# Side-chain changes in a nanobody designed against a BON domain-containing protein

The target is a BON domain-containing protein from the Terrabacteria group, possibly one domain of a longer chain. The modelled site spans several strands, adjoining loops and a helix near the N-terminus.

Target sequence: MPLEDKQTRRLVEREVAKHPIDSSLMTVAVINGVAYLGGRAGPLRGALGRGVDVKRELGLIAEAVSQLRGIQDVVNDVQLGL

Starting nanobody (VHH): QVQLVESGGGLVQAGGSLRLSCAASGFISSALPLAWYRQAPGKEREWVAAITVSDGRTKYADSVKGRFTISRDNAKNTVYLQMNSLKPEDTAVYYCYVFGYEEYWGQGTQVTVSA

Computed backbone of the complex, before any changes:
């Protein structure tokens, strides 16, 4: 039900924020233990974004999210570009 | 502001079929999943099915797998729930749900399955 999914969503959001991409337009939903990653992501501005492959980072995010407590699957529906 | 309007509920005999619709209007991120929940009298809402907006990947609760199909029409911004082989246990108010920045729920549509 939504309460447990809300708690798990916060863990997913925290994990996404650790990665070196612009995730300000990303969305996260958790439904029955499945994390849905959506919205848009792009490179960070300036030196922080140099050399960063956003598509590869999204794959790393999905893998990290899959390891979180309460997550049984991850659906990556994030579009590239802000 | 998002508005969700469910329709297609009704009274049907066990073994019958219904098709629910959820028409969405207003601002909706194309990345947010759309879902159906249901709530039987005296029970908490339970998840039924979900579909991604961008590429249509689907997931179902075990209690409805093989009987219910969620689908969408991108041009109409509408999500459907085809319910086959209905059982009295499927009797509930069915809600359309969008999860994202804010939680958006529809008003619900009653499905009643008689023995």
């Amino acid at each position: 039900m939504p309460l447990e999914d809300k708690q798990t969503r916060r863990l997913v959001e925290r994990e996404v924020a650790k990665h070196p991409i612009d995730s300000s337009l990303m969305t996260v939903a958790v439904i029955n233990g499945v994390a849905y990653l959506g919205g848009r992501a792009g490179p960070l501005r300036g030196a922080l974004g140099r050399g960063v492959d956003v598509k590869r980072e999204l794959g790393l995010i999905a893998e990290a999210v899959s390891q979180l407590r309460g997550i049984q699957d991850v659906v990556n529906d994030v579009q590239l570009g802000l | 502001q998002v508005q969700l309007v469910e329709s297609g509920g009704g009274l049907v005999q066990a073994g019958g079929s219904l098709r629910l619709s959820c028409a969405a209007s207003g601002f909706i991120s194309s990345a947010l999943p759309l879902a159906w929940y249901r709530q039987a009298p005296g029970k908490e809402r339970e998840w039924v099915a979900a579909i991604t907006v961008s590429d249509g990947r689907t997931k179902y609760a075990d209690s409805v797998k093989g009987r219910f199909t969620i689908s969408r029409d991108n041009a109409k911004n509408t999500v459907y729930l085809q319910m086959n082989s209905l059982k009295p246990e499927d009797t509930a108010v069915y809600y359309c749900y969008v999860f994202g920045y804010e939680e958006y729920w529809g008003q619900g549509t009653q499905v009643t399955v008689s023995a």

All structures and shifts in binding are computed, not measured. Numbering is sequential along each chain, with no antibody scheme. Each variant changes binder residues in the running best, initially the starting design, and is carried forward only where stated.

## Asp55 to Arg

Asp55, in CDR2, has no assignable contacts because the starting design cannot be placed reliably on the target. Following the change to Arg, the complex is predicted to be about equally stable. Its placement remains uncertain, leaving no contacts to interpret.

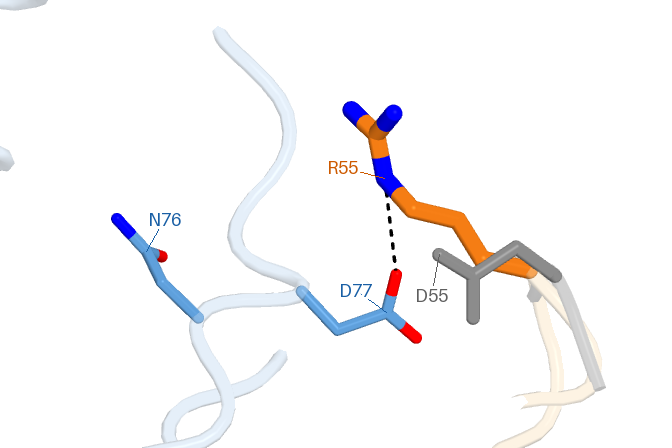
Binder Asp55 (gray) to Arg (orange), with target Asn76 and Asp77 (blue). Dashes in these pictures mark polar contacts in a single prediction; the text goes by what most predictions agree on, which may be fewer bonds.

## Pro33 to Val

Pro33, in CDR1, likewise has no defined partners. According to the model, Val here likely enhances binding greatly, and this variant becomes the running best. The binder now adopts a definite position, with Val33 against target Ile31 and Tyr36. A small, branched hydrophobic side chain probably suits this patch, and removing proline may also relax the backbone.

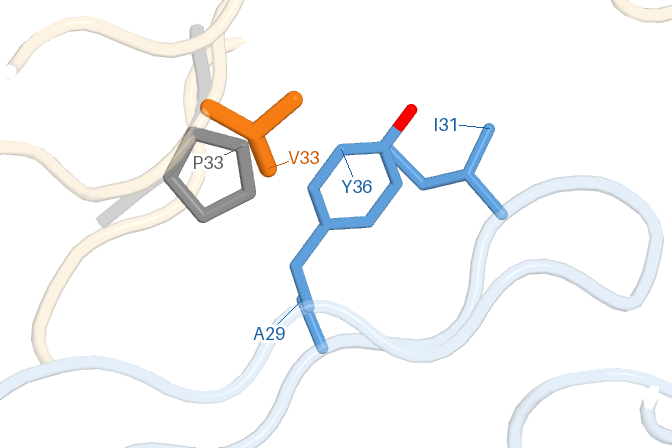
Pro33 to Val, with target Ala29, Ile31 and Tyr36.

## Arg57 to Glu and Lys59 to Pro

In CDR2, Arg57 forms a salt bridge with target Asp77, while Lys59 pairs with target Asp73 and touches Val34. Evaluating Glu and Pro in their places suggests much poorer binding. The binder loses its defined placement, plausibly because two positive charges facing aspartates disappear, although proline could also distort the backbone.

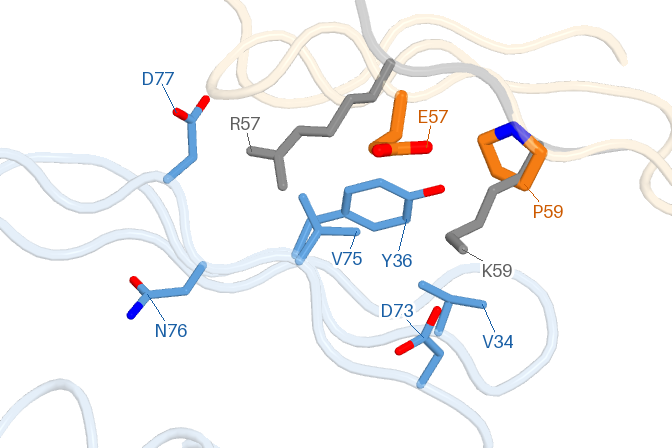
Arg57 to Glu and Lys59 to Pro, overlaid on the earlier pose, with target Val34, Asp73 and Asp77.

## Val33 to Trp and Phe99 to Met

Val33 contacts target Ile31 and Tyr36, and Phe99, in CDR3, lies against target Met1, Arg9, Val28 and Ala29. Given Trp33 and Met99, the binder is expected to bind far worse. No reliable arrangement emerges. Tryptophan may overfill the space that valine fits, but its effect cannot be separated from losing the Phe99 ring.

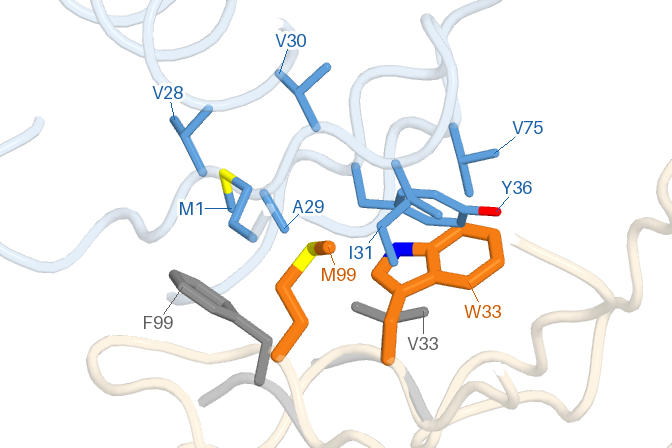
Val33 to Trp and Phe99 to Met, overlaid on the earlier pose, with target Met1, Ala29, Ile31 and Tyr36.

## Leu32 to Met and Thr52 to Arg

Leu32 (CDR1) rests on target Tyr36, Leu37 and Gly38, and Thr52 (CDR2) meets the same tyrosine. If both changes are made, predicted binding is worse. Met32 touches target Tyr36, Leu37 and Asp77, and Arg52 reaches target Val75. The binder shifts: its Phe99 exchanges target Met1 for Thr27, and its Ser54 and Lys59 lose their aspartate partners. The longer side chains may push it out of register.

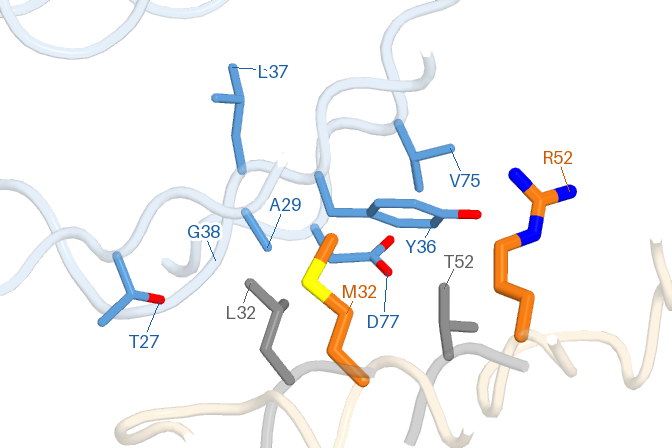
Leu32 to Met and Thr52 to Arg, with target Tyr36, Leu37, Val75 and Asp77.

## Ser54 to Gly and Tyr97 to His

Ser54 (CDR2) hydrogen-bonds to target Asp77, and Tyr97 (CDR3) touches target Met1. Following these changes, the modelled complex is less stable. Neither new residue holds a contact, and either loss could be responsible. Binder Glu103 gains a salt bridge with target Arg9 but loses its bond to the target's Met1 backbone, while binder Phe99 leaves target Val28.

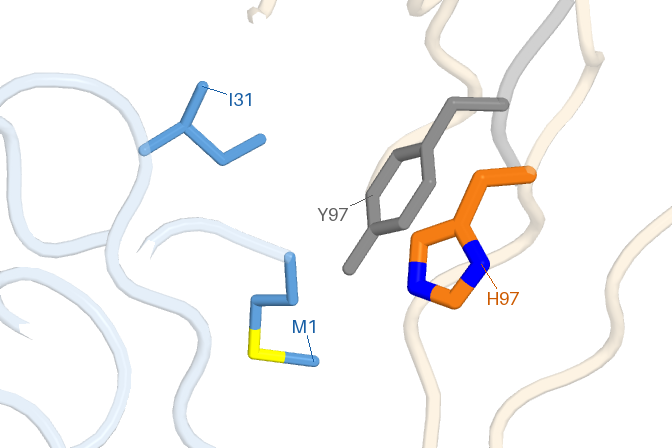
Tyr97 to His, with target Met1 and Ile31.

## Glu103 to Trp

Glu103, in CDR3, lies against target Met1, hydrogen-bonds to its backbone and forms a salt bridge with target Lys6. The model indicates that Trp likely diminishes binding sharply. The binder no longer settles in one position, presumably because a bulky, neutral ring cannot replace the carboxylate's polar interactions.

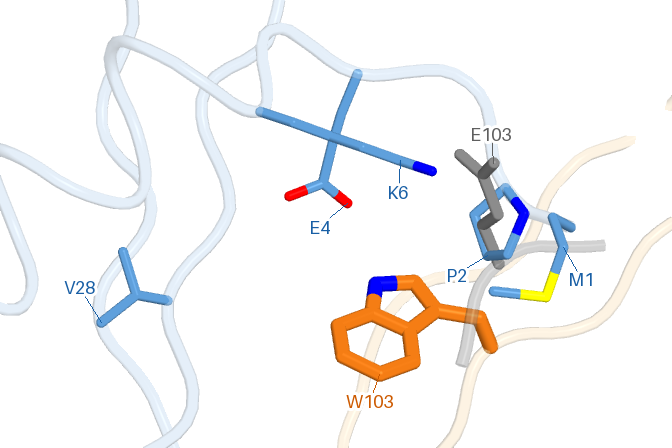
Glu103 to Trp, with target Met1, Pro2 and Lys6.

## Ser54 to Arg and Phe99 to Gln

Ser54 bonds to target Asp77, and Phe99 covers target Met1, Arg9, Val28 and Ala29. Computation on this pair of changes suggests better binding, and both enter the running best. Arg54 forms a salt bridge with target Asp77 and extends to Gln79. Gln99 retains target Met1 and Ala29 and hydrogen-bonds to the Val30 backbone. Either new polar interaction might contribute.

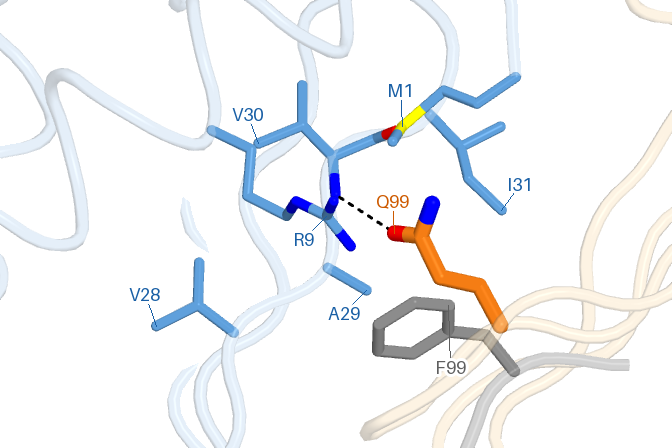
Phe99 to Gln, with target Met1, Ala29 and Val30.

## Gln99 to Phe

Gln99 touches target Met1 and Ala29 and bonds to the Val30 backbone. With Phe restored, the binder is expected to bind better, making this the running best. The ring contacts target Met1, Arg9, Thr27 and Ala29, and binder Arg57 gains a bond to the target's Asn76 backbone. Broad packing apparently outweighs glutamine's hydrogen bond. Since only Arg54 remains from the preceding pair, it accounts for that earlier gain.

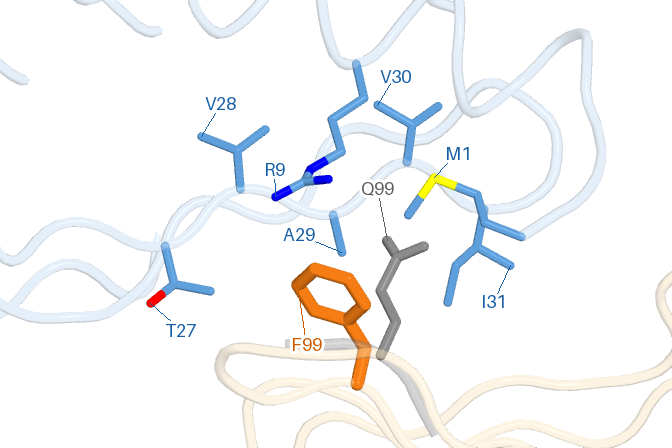
Gln99 to Phe, with target Met1, Arg9, Thr27 and Ala29.

## Glu103 to Asp

Glu103 engages both Met1 and Lys6 of the target. If it is shortened to Asp, the binder is predicted to bind much worse. Asp103 keeps the backbone hydrogen bond to target Met1 but loses the packing and the salt bridge. The charge is unchanged, so reach appears to matter.

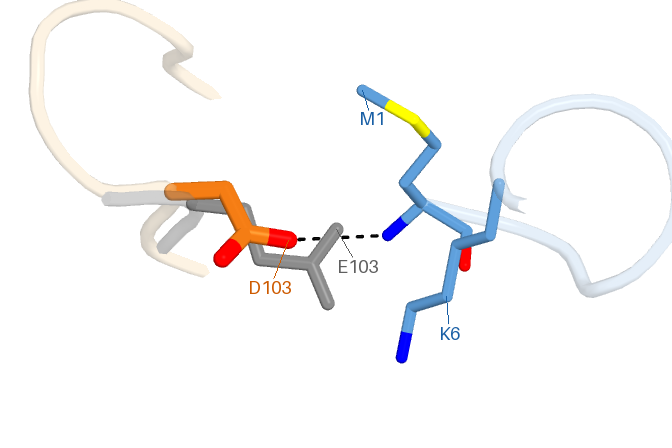
Glu103 to Asp, with target Met1 and Lys6.

## Lys59 to Tyr

Lys59 touches target Val34 and pairs with Asp73. After the change to Tyr, the computed complex is far less stable. Tyr59 lies against target Tyr36 and Val75, while binder Leu32, Arg54 and Arg57 each lose a contact. Aromatic packing seems a poor substitute for the salt bridge and may disturb neighbouring interactions.

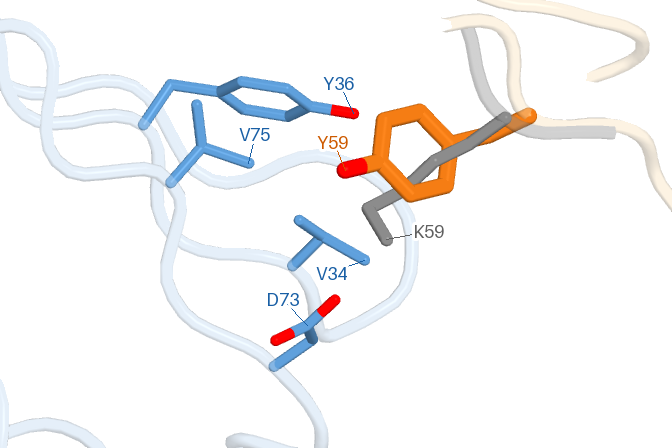
Lys59 to Tyr, with target Val34, Tyr36, Asp73 and Val75.

## Arg57 to Lys

Arg57 bonds to the target's Asn76 backbone and forms a salt bridge with its Asp77. By the model's account, Lys likely has little effect on binding, and Arg is retained. Lys57 trades both interactions for contact with target Val75, suggesting that this particular salt bridge is dispensable.

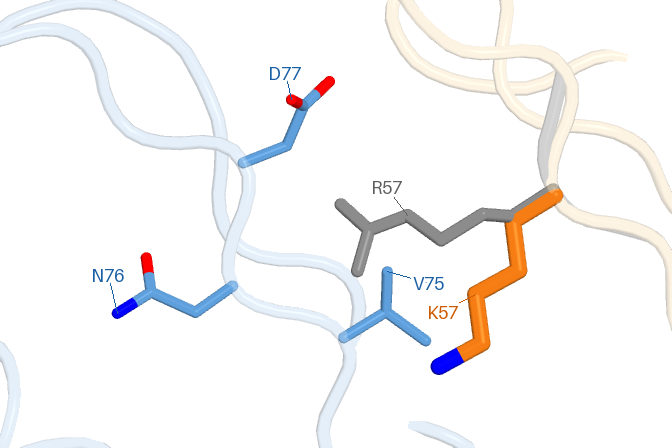
Arg57 to Lys, with target Val75, Asn76 and Asp77.

## Arg54 to Thr

Arg54 lies along target Asp77 and Gln79, pairing with the aspartate's charge. Assessing Thr here suggests much poorer binding. Thr54 still touches and hydrogen-bonds to target Asp77, and binder Arg57 picks up target Val75. These contacts apparently cannot replace arginine's charge and length.

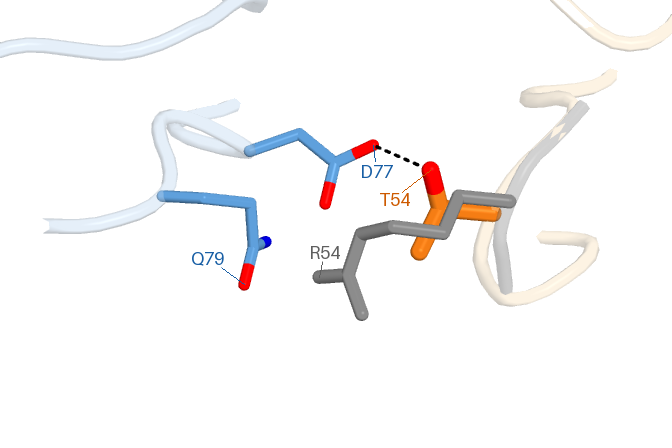
Arg54 to Thr, with target Asp77 and Gln79.

## Leu32 to Arg and Thr52 to Val

Leu32 now contacts target Thr27, Tyr36 and Gly38, and Thr52 also meets that tyrosine. If given Arg32 and Val52, the binder is expected to bind far worse. Its position becomes uncertain. Burying a charge where leucine sat is a plausible cause, although valine's effect is not isolated.

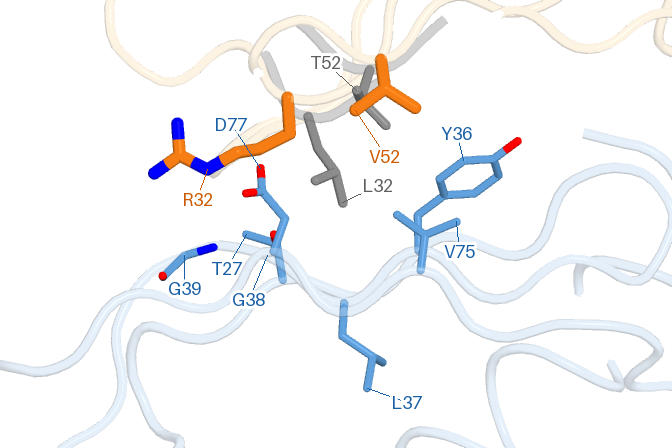
Leu32 to Arg and Thr52 to Val, with target Thr27, Tyr36 and Gly38.

## Tyr101 to Asp and Glu103 to Asp

Tyr101, in CDR3, only grazes target Thr27, whereas Glu103 holds target Met1 and Lys6. If both become Asp, predicted binding is worse. Asp101 has no lasting contact, and Asp103 keeps only its backbone bond, probably falling short again. Binder Arg57 gains target Val75, and binder Tyr97 bonds to the target's Met1 backbone. The penalty is smaller than for Asp103 alone, so Asp101 may partly compensate.

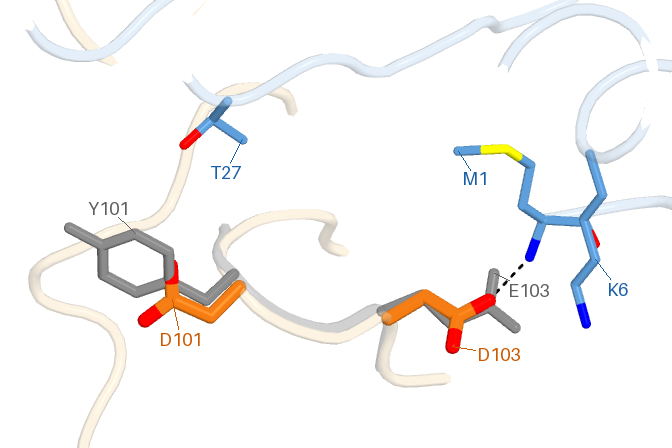
Tyr101 to Asp and Glu103 to Asp, with target Met1, Lys6 and Thr27.

## Tyr97 to Arg and Gly100 to Arg

In CDR3, Tyr97 rests on target Met1 and Ile31, and Gly100 brushes target Thr27. With arginine at both positions, the modelled complex is much less stable. Arg97 retains only target Met1, and Arg100 finds no steady partner. Binder Tyr101 settles on target Thr27, but binder Phe99 and Glu103 lose contacts. Added positive charge may unsettle a loop that faces target Lys6 and Arg9.

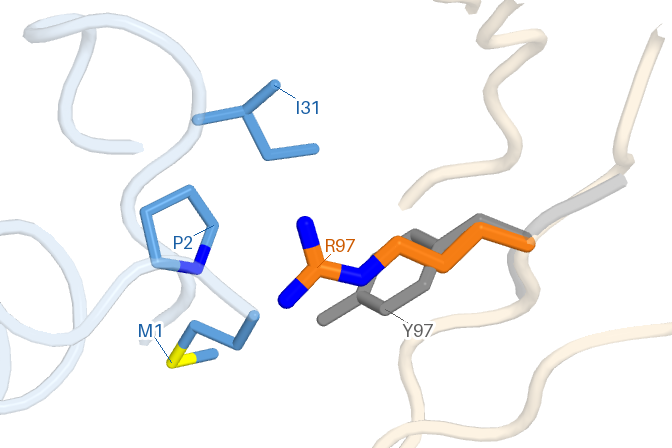
Tyr97 to Arg, with target Met1, Pro2 and Ile31.

## Arg57 to Ala

Arg57 interacts with the target's Asn76 backbone and Asp77. The model suggests that Ala likely diminishes binding. Ala57 makes no persistent contact, and binder Phe99 loses target Arg9. Because Lys is tolerated, the position seems to need a long, perhaps positive, side chain.

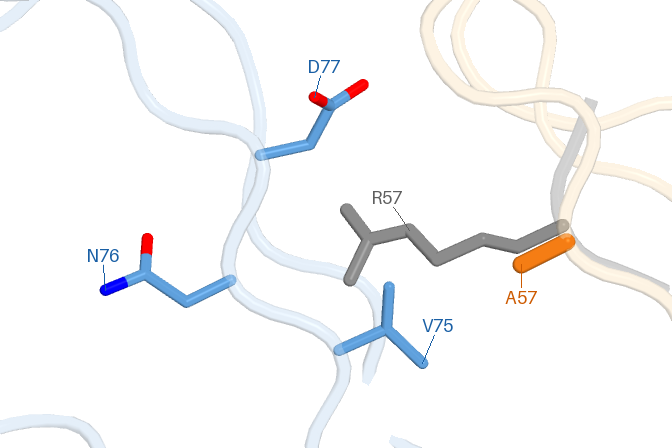
Arg57 to Ala, with target Val75, Asn76 and Asp77.

## Asp55 to Ser and Tyr101 to Asp

Asp55 sits near the similarly charged target Asp77, and Tyr101 skims target Thr27. Evaluating Ser55 with Asp101 suggests better binding, and this variant becomes the running best. Ser55 hydrogen-bonds to target Asp77, while Asp101 has no steady partner. Binder Leu32, Arg54 and Arg57 each gain a contact, and binder Lys59 leaves target Val34. Replacing repulsion with a hydrogen bond is a plausible explanation, but Asp101 may also contribute.

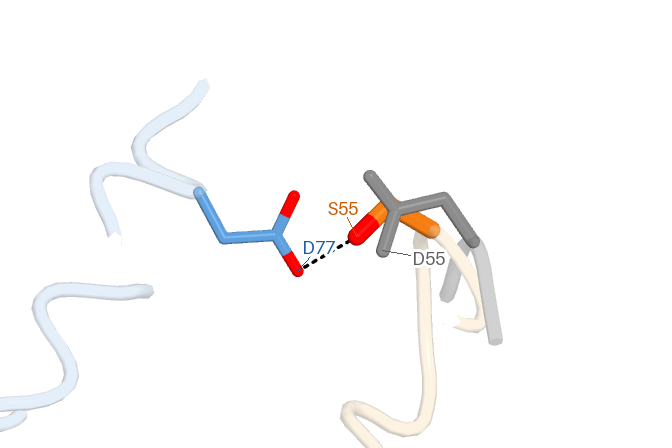
Asp55 to Ser, with target Asp77.

## Ala31 to Arg

Ala31, in CDR1, makes no consistent target contact. Given Arg here, the binder is expected to bind about the same, and Ala stays. Arg31 also finds no partner, which probably explains the tolerance. Binder Ser55 gains a backbone hydrogen bond to target Asp77, while binder Glu103 loses its packing against target Met1.

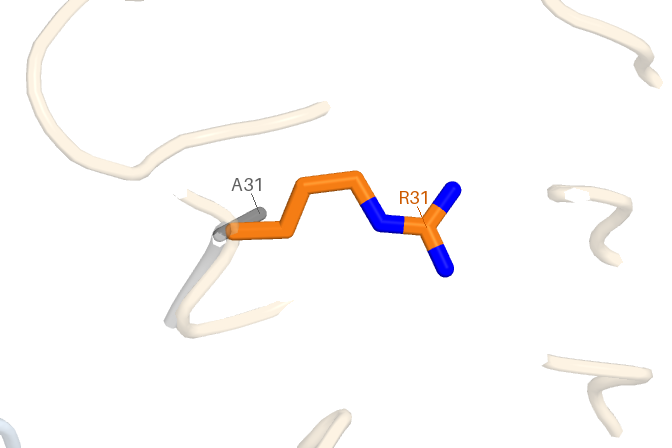
Ala31 to Arg, with no target residue near enough to be drawn.

## The final design and the target's preferences

The overall best design carries Pro33 to Val, Ser54 to Arg, Asp55 to Ser and Tyr101 to Asp. It is predicted to bind far better than the start, with a confidently modelled interface.

Final sequence: QVQLVESGGGLVQAGGSLRLSCAASGFISSALVLAWYRQAPGKEREWVAAITVRSGRTKYADSVKGRFTISRDNAKNTVYLQMNSLKPEDTAVYYCYVFGDEEYWGQGTQVTVSA

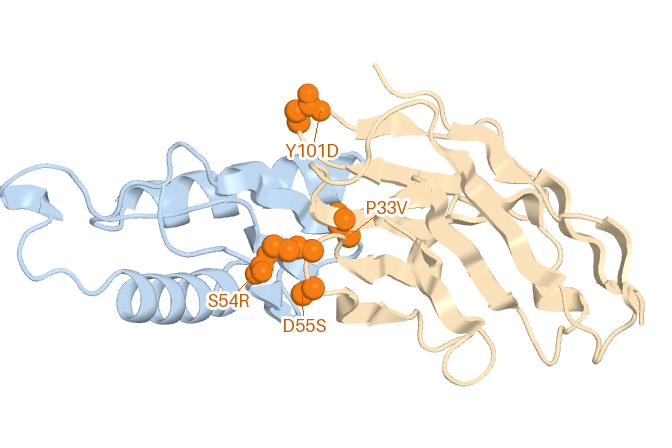
The final complex, with the target in pale blue, the binder in pale orange and side chains that differ from the start as orange spheres.

On the target's strand surface around Ile31 and Tyr36, the predictions favor moderately sized, uncharged binder residues: Leu32, Thr52 and especially Val33. Variants that include longer or bulkier side chains here fare worse, though always as paired changes. In the binder framework, Tyr37 contacts target Pro2, and Trp47 contacts target Ile31 and Asn32; neither is varied.

Opposite target Asp73 and Asp77, the predictions favor long, positive CDR2 side chains: Arg54, Lys59 and either Arg or Lys at 57. A small, neutral hydrogen-bond donor appears to suit binder position 55. They disfavor shortening 54 or 57 and replacing Lys59 with tyrosine.

Around target Met1, Lys6 and Arg9, the predictions favor the binder's aromatic Phe99 and probably Tyr97, together with Glu103, whose length lets it reach the lysine. They argue against a shorter acid or a bulky ring at 103, and against adding arginines together at 97 and 100.